Substitutions in a minibinder against a WYL domain-containing protein

A tryptophan on a helix stands out at this site, offering a broad aromatic surface among arginines, a lysine and a serine-rich turn. The target is a WYL domain-containing protein from Verrucomicrobiaceae, possibly just one domain of it, and the binder is a 63-residue minibinder. Every structure and every effect on binding described here is a computed prediction, not a measurement.

Target sequence: MKKQKRAPLSAVRDAIRECRVIRFSYEGQSYTVKPVELGRSTGGSLIVKACVREGPADGLRGWANFYYWKIRSLEILPERFDPGTGPESLHPVAA

Starting binder sequence: SIDELLEAYKKGIRPPFAIAFRILASYLKENDPELYLVLMPIKRLKEAKDFVDFNVKMLAANQ

The predicted pose of the binder on its target:
Amino acid sequence: MKKQKRAPLSAVRDAIRECRVIRFSYEGQSYTVKPVELGRSTGGSLIVKACVREGPADGLRGWANFYYWKIRSLEILPERFDPGTGPESLHPVAA
Amino acid sequence: SIDELLEAYKKGIRPPFAIAFRILASYLKENDPELYLVLMPIKRLKEAKDFVDFNVKMLAANQ
Repeated sequence: MKKQKRAPLSAVRDAIRECRVIRFSYEGQSYTVKPVELGRSTGGSLIVKACVREGPADGLRGWANFYYWKIRSLEILPERFDPGTGPESLHPVAA
Repeated sequence: SIDELLEAYKKGIRPPFAIAFRILASYLKENDPELYLVLMPIKRLKEAKDFVDFNVKMLAANQ
């Protein structure tokens, strides 16, 4: 089994600040998301609030929360996104 | 100790939560203070158990 590193917290903060799309593994599933905010659950757990662009077939389109400490295999993609719109305005534009 | 906790997890043995929490918290405070600061604000038992179980499993898998 390959070693899986915890996502560096600074990398997550930087991706949010720079509006970069990220890809990661979470509970055995691959996600590509637009990370918007670091926040906390009602129980105090650090969460990444993001708009899911690509996920498992049953994944929600739009907003999702990810426990920071479960994020694995983080990749910061070169793509940037517009943070000023809600989930409904983040649809892909046809070429 | 952290080594004993990790060996227990590899064998499928789960010590009581309070013991596992103290061992993990002490280890993180010395070896990963960033993650320690992520753990400390968690105030719901279910979330704390999830954190501890997940992170001990990851540490055991990384040996």

The tryptophan is the target's Trp69, and the binder's helix 4 lies against it. The binder's helix 3 faces target Arg6, Leu9 and Tyr68, while the loop between these helices follows the target's turn from Arg40 to Ser45. Each step makes one substitution in the current lead, the best design so far, and is compared with it.

Step 1. What does Phe51Met, in the binder's helix 4, do to the starting design? Result: It ranks lower. Methionine still touches target Trp69, as phenylalanine did, but a flexible chain probably matches the flat indole less well than a rigid ring. Phe51 stays.

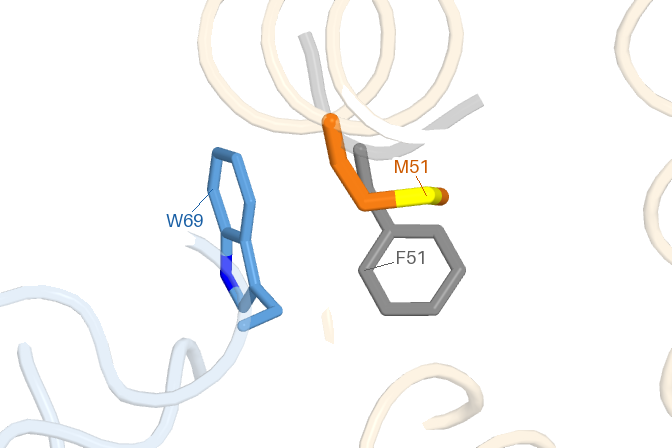
Phe51Met beside Trp69, with the old side chain gray, the new one orange and target residues blue. These views use one predicted model apiece and draw its polar contacts as dashes; some don't hold up in repeat predictions, and the text doesn't count them.

Step 2. How does Asp50Asn, one position earlier, compare? Result: The prediction is about level, and the current lead is kept. Both side chains rest against target Trp69, and the salt bridge to target Lys70 becomes a hydrogen bond. A neutral polar partner appears to serve this lysine about as well as a charged one.

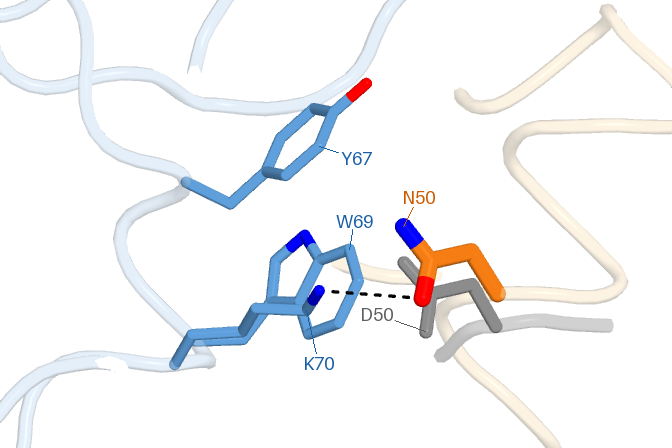
Asp50Asn with target Tyr67, Trp69 and Lys70.

Step 3. What follows from Asn55Met, further along helix 4? Result: The variant comes out behind in the prediction and is dropped. Asparagine only grazes target Trp69 and Arg72, and the longer, nonpolar methionine does no more. These contacts do not explain the decline.

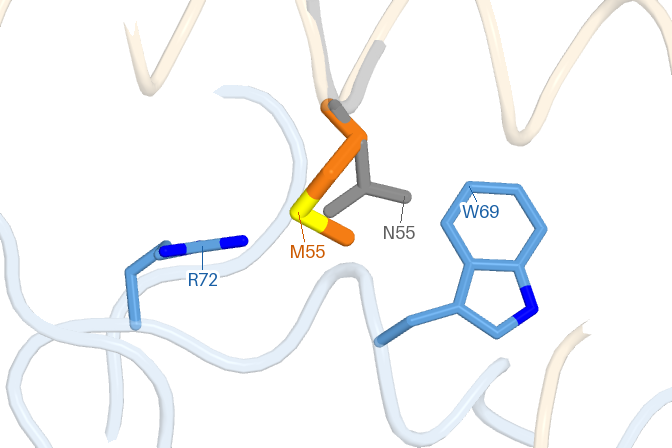
Asn55Met with target Trp69 and Arg72.

Step 4. What happens with Asp32Glu, in the loop before the binder's helix 3? Result: It is predicted to destabilize the complex. The salt bridge to target Arg6 survives, but binder Asp50 loses its contacts with target Trp69 and Lys70. The extra methylene may preserve the local charge pair at the cost of shifting the binder, so Asp32 remains.

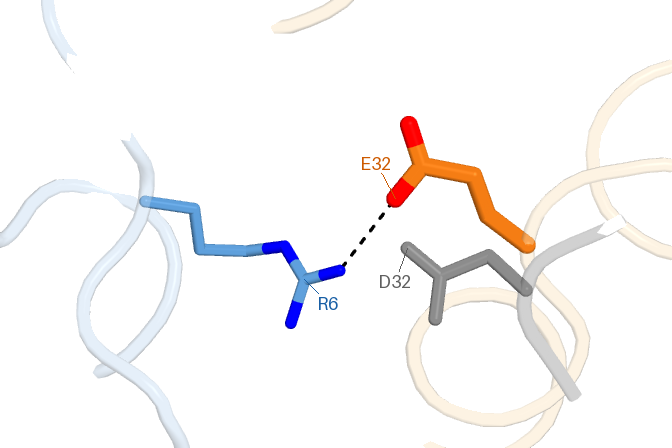
Asp32Glu with target Arg6.

Step 5. How does the design respond to Asn55Ile? Result: Its rank is essentially unchanged, and Asn55 is retained. Isoleucine likewise just brushes target Trp69 and Arg72. Since it is tolerated, nonpolar character alone cannot account for the methionine result, though neither replacement builds a real contact.

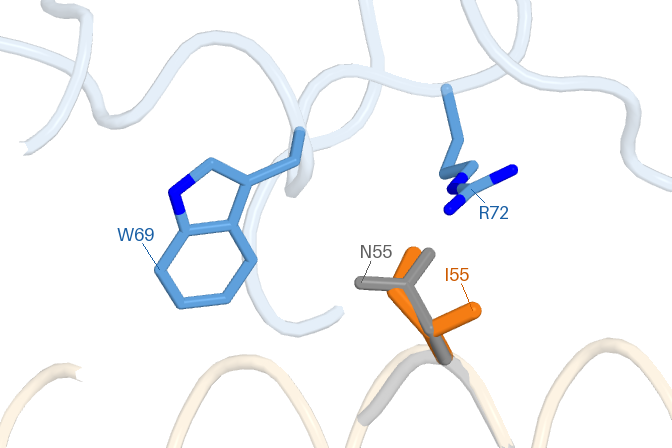
Asn55Ile with target Trp69 and Arg72.

Step 6. What is the effect of Glu47Ser, early in helix 4? Result: The variant ranks far lower and is discarded. Glutamate hydrogen-bonds to target Ser41 and Ser45 and lies against Gly43, whereas serine only skims Ser45 and Trp69. Binder Asp50 also loses its hold on Trp69 and Lys70. Serine is polar, but apparently too short to reach into the turn.

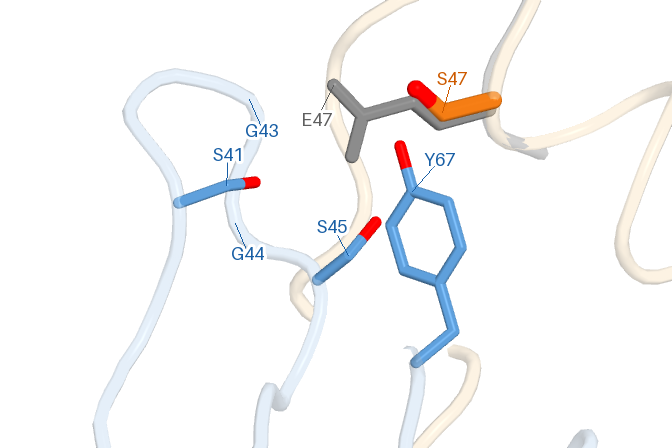
Glu47Ser with target Ser41, Gly43, Gly44, Ser45 and Tyr67.

Step 7. Where does Leu35Phe, in helix 3, leave the design? Result: It is inferior by the score, so Leu35 stays. Leucine lies against target Arg6. The ring keeps that contact and reaches Tyr68 and Trp69, while binder Glu47 picks up target Tyr67. A wider set of contacts need not be a better fit, and the added bulk may crowd this spot.

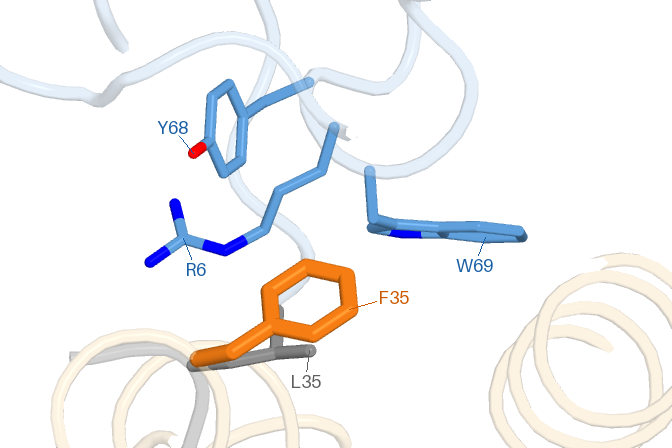
Leu35Phe with target Arg6, Tyr68 and Trp69.

Step 8. What does Pro33Glu, at the start of helix 3, change? Result: The two designs rank about equally, and proline is kept. Neither side chain makes a lasting contact with the target, which probably explains why a new charge matters so little here.

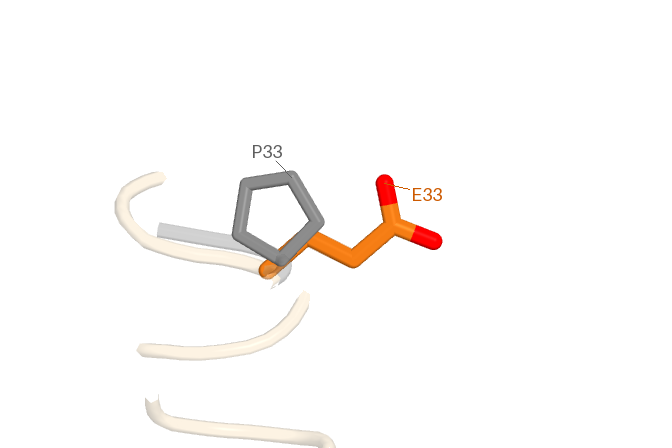
Pro33Glu, with no target residue near enough to be drawn.

Step 9. How does Asn62Gly, in the binder's C-terminal tail, fare? Result: It comes out ahead in the prediction and joins the current lead. Asparagine rested against target Lys3, which glycine hardly reaches. No new contact accounts for the gain. Removing the side chain may relieve an awkward encounter or let the tail relax.

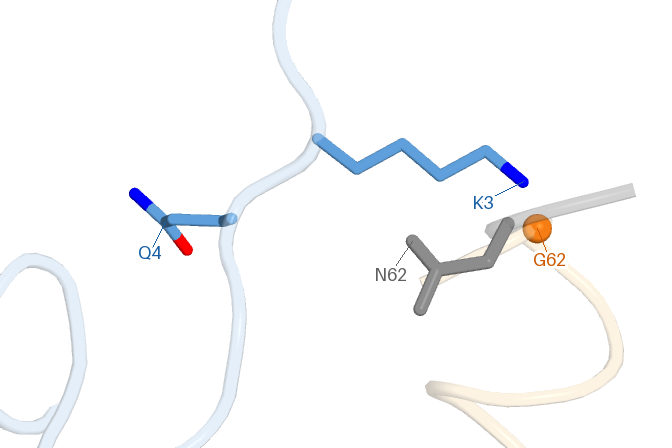
Asn62Gly with target Lys3 and Gln4.

Step 10. With Gly62 in place, what does Phe51Asp do? Result: The design ranks far lower and is set aside. Phenylalanine lay against target Trp69, but the variant cannot be placed reliably on the target, so its contacts are unknown. A small charged group is presumably a poor replacement for a nonpolar ring beside the indole.

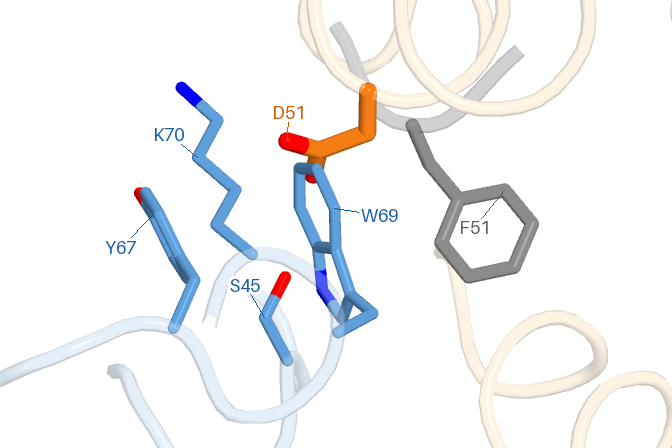
Phe51Asp, overlaid on the earlier design's pose, with target Ser45, Tyr67, Trp69 and Lys70.

Step 11. How does Leu35Phe behave in the Gly62 background? Result: It falls far behind in the prediction, and leucine again stays. The ring once more extends from target Arg6 to Tyr68 and Trp69. Binder Asn55 gains a hydrogen bond to target Arg72, while the salt bridge from binder Asp50 to target Lys70 disappears. These distant changes suggest that the larger side chain alters how the binder sits.

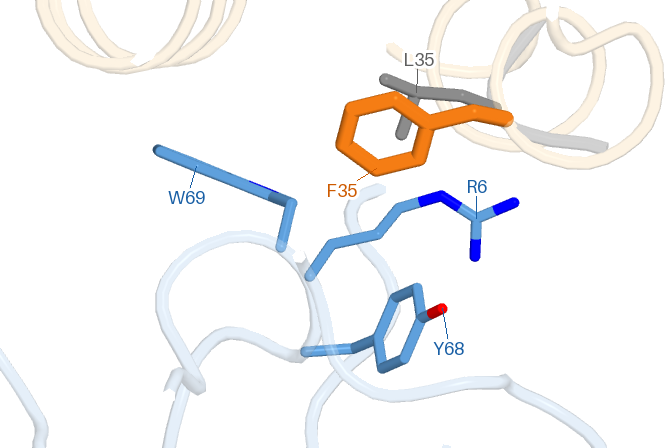
Leu35Phe in the Gly62 design, with target Arg6, Tyr68 and Trp69.

Step 12. What comes of Ile42Leu, in the loop between helices 3 and 4? Result: It is predicted to destabilize the complex greatly and is not adopted. Both isomers touch target Ser45. With leucine, however, binder Val38 leaves target Leu46, binder Pro41 leaves target Arg40, and binder Glu47 loses its hydrogen bond to Ser45. Isoleucine's branch near the backbone may hold the loop in a shape that supports these neighbors.

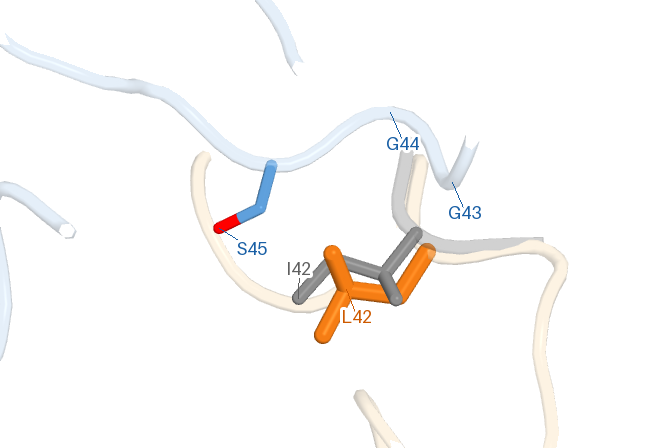
Ile42Leu with target Gly43, Gly44 and Ser45.

Step 13. What does Glu47Ser do when the binder carries Gly62? Result: It is again far inferior by the score, and Glu47 remains. This time the modelling yields no dependable arrangement of the complex. That fits the idea that glutamate's hydrogen bonds to target Ser41 and Ser45 help locate the binder.

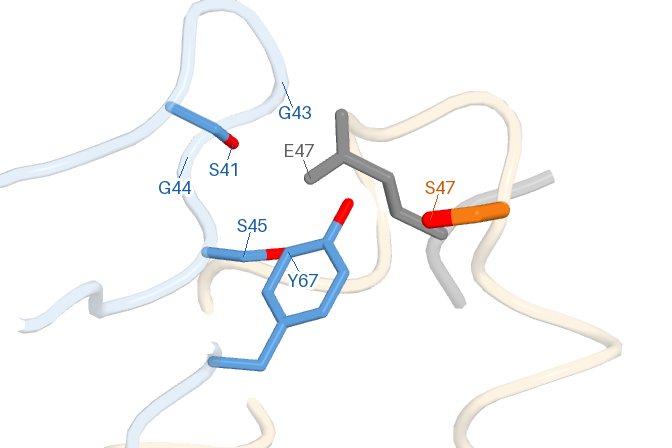
Glu47Ser, overlaid on the earlier design's pose, with target Ser41, Gly43, Gly44, Ser45 and Tyr67.

Step 14. How does Phe54Leu, in helix 4, compare with the current lead? Result: It ranks much lower and is dropped. Leucine touches the same target residues as the ring: Trp69, Lys70 and Arg72. Yet the salt bridges from binder Glu34 to target Arg6 and from binder Asp50 to target Lys70 are lost. An aromatic face probably suits the indole and the nearby cationic side chains better than a smaller aliphatic group does.

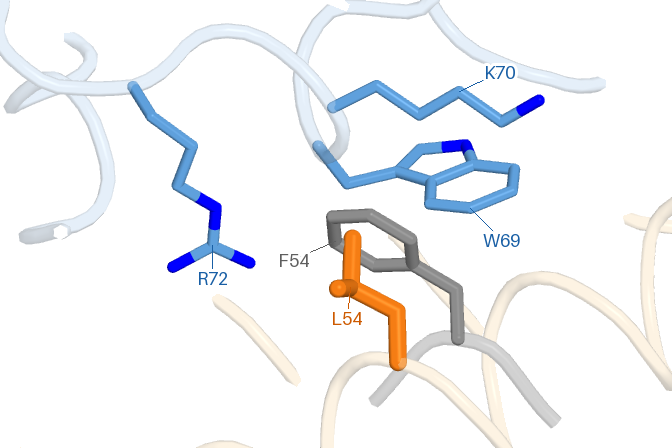
Phe54Leu with target Trp69, Lys70 and Arg72.

Step 15. And what of Phe54Tyr at the same position? Result: It is predicted to stabilize the complex, and the current lead now carries both Tyr54 and Gly62. Tyrosine keeps the contacts with target Trp69, Lys70 and Arg72 and adds a hydrogen bond to Arg72. Binder Val38 also reaches Trp69. The likely benefit is a hydroxyl that engages the arginine without giving up the ring.

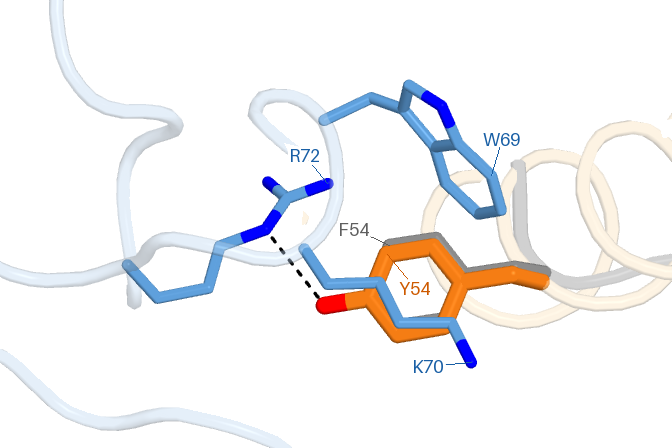
Phe54Tyr with target Trp69, Lys70 and Arg72.

Step 16. What happens when Phe51Trp is made in this design? Result: The variant comes out far behind in the prediction, so Phe51 stays. No trustworthy placement emerges to compare with phenylalanine's contact on target Trp69. Aromatic character alone seems insufficient, and the larger double ring may simply not fit.

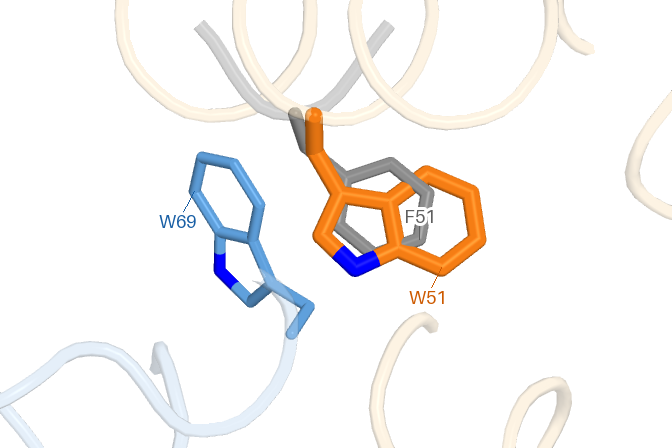
Phe51Trp with target Trp69.

Step 17. What is the outcome of Glu47Ala? Result: It ranks far lower and is not kept. In the current lead, glutamate hydrogen-bonds to target Ser41, Ser45 and the backbone of Gly43, while alanine makes only glancing contact with Ser45. Binder Val38 also loses target Trp69, and the bridge from binder Asp50 to target Lys70 breaks. As with serine, a short side chain seems unable to anchor the turn.

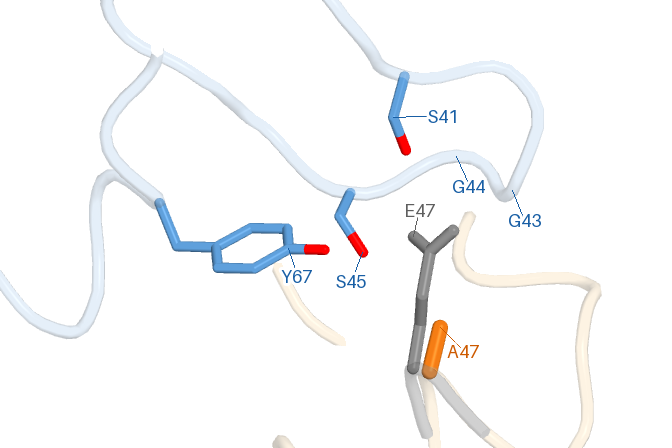
Glu47Ala with target Ser41, Gly43, Gly44, Ser45 and Tyr67.

Step 18. How does Leu35Glu, in helix 3, perform? Result: By the score it is far inferior, and Leu35 is retained. Glutamate stays against target Arg6 and adds a salt bridge to it, but binder Asp50 loses its bridge to target Lys70 and binder Tyr54 its hydrogen bond to target Arg72. With binder Asp32 and Glu34 already pairing with Arg6, another acid may be redundant. Together with the phenylalanine results, this suggests a preference for a medium-sized nonpolar side chain.

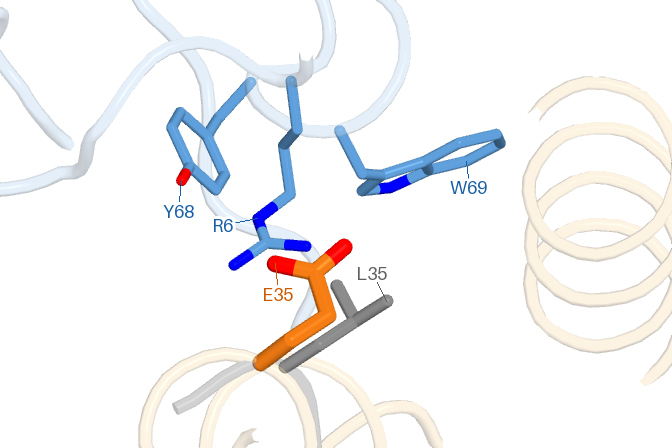
Leu35Glu with target Arg6, Tyr68 and Trp69.

Step 19. What does Glu34Asn, next door, do? Result: The design ranks much lower, and Glu34 stays. Glutamate forms a salt bridge with target Arg6 and lies against Leu9, whereas asparagine keeps no consistent contact with the target. Charge and length are removed together, so either or both may matter.

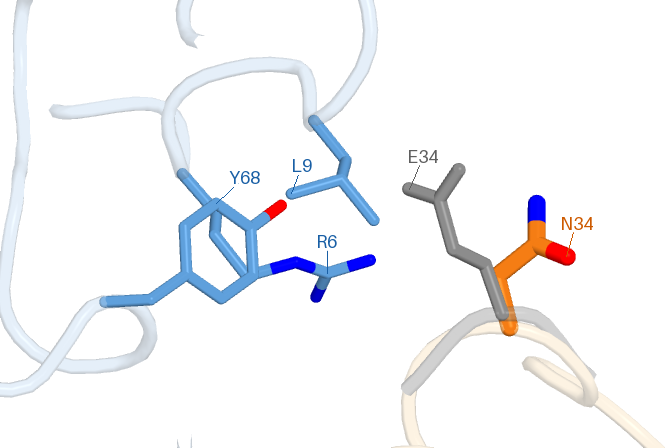
Glu34Asn with target Arg6, Leu9 and Tyr68.

The best design overall carries Phe54Tyr and Asn62Gly. It ranks higher than the starting design, and its interface is predicted with confidence.

Final binder sequence: SIDELLEAYKKGIRPPFAIAFRILASYLKENDPELYLVLMPIKRLKEAKDFVDYNVKMLAAGQ

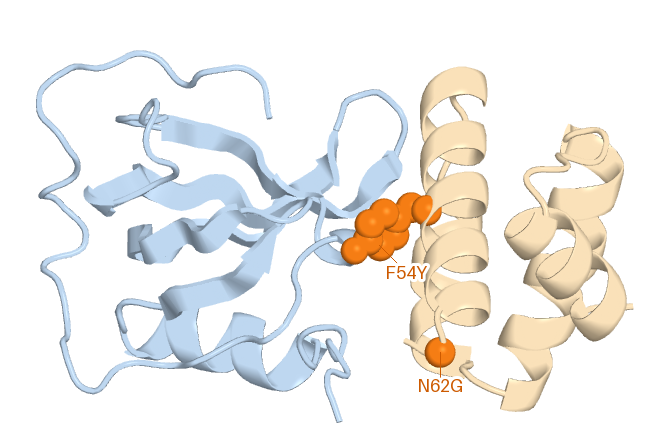
The final complex, with the target pale blue, the binder pale orange and the side chains that differ from the start as orange spheres.

Around target Trp69, the predictions favor aromatic rings of the right size: phenylalanine at binder position 51, and tyrosine at 54, where it also bonds to target Arg72. At the target's Ser41 to Ser45 turn, they favor the reach and hydrogen bonding of binder Glu47, supported by the branched Ile42. Near target Arg6, they favor a short acid at binder position 32, a longer acid at 34 and leucine at 35. Binder position 50 accepts aspartate or asparagine opposite target Lys70, position 33 tolerates glutamate, and position 62 does better as glycine.

The predictions disfavor shortening Glu47 or Glu34, lengthening Asp32, and exchanging Ile42 for leucine. They also weigh against leucine at 54, methionine at 55, phenylalanine or glutamate at 35, and methionine, aspartate or tryptophan at 51. An added contact is no guarantee of a higher rank, and it is best judged by whether the rest of the modelled interface stays in place.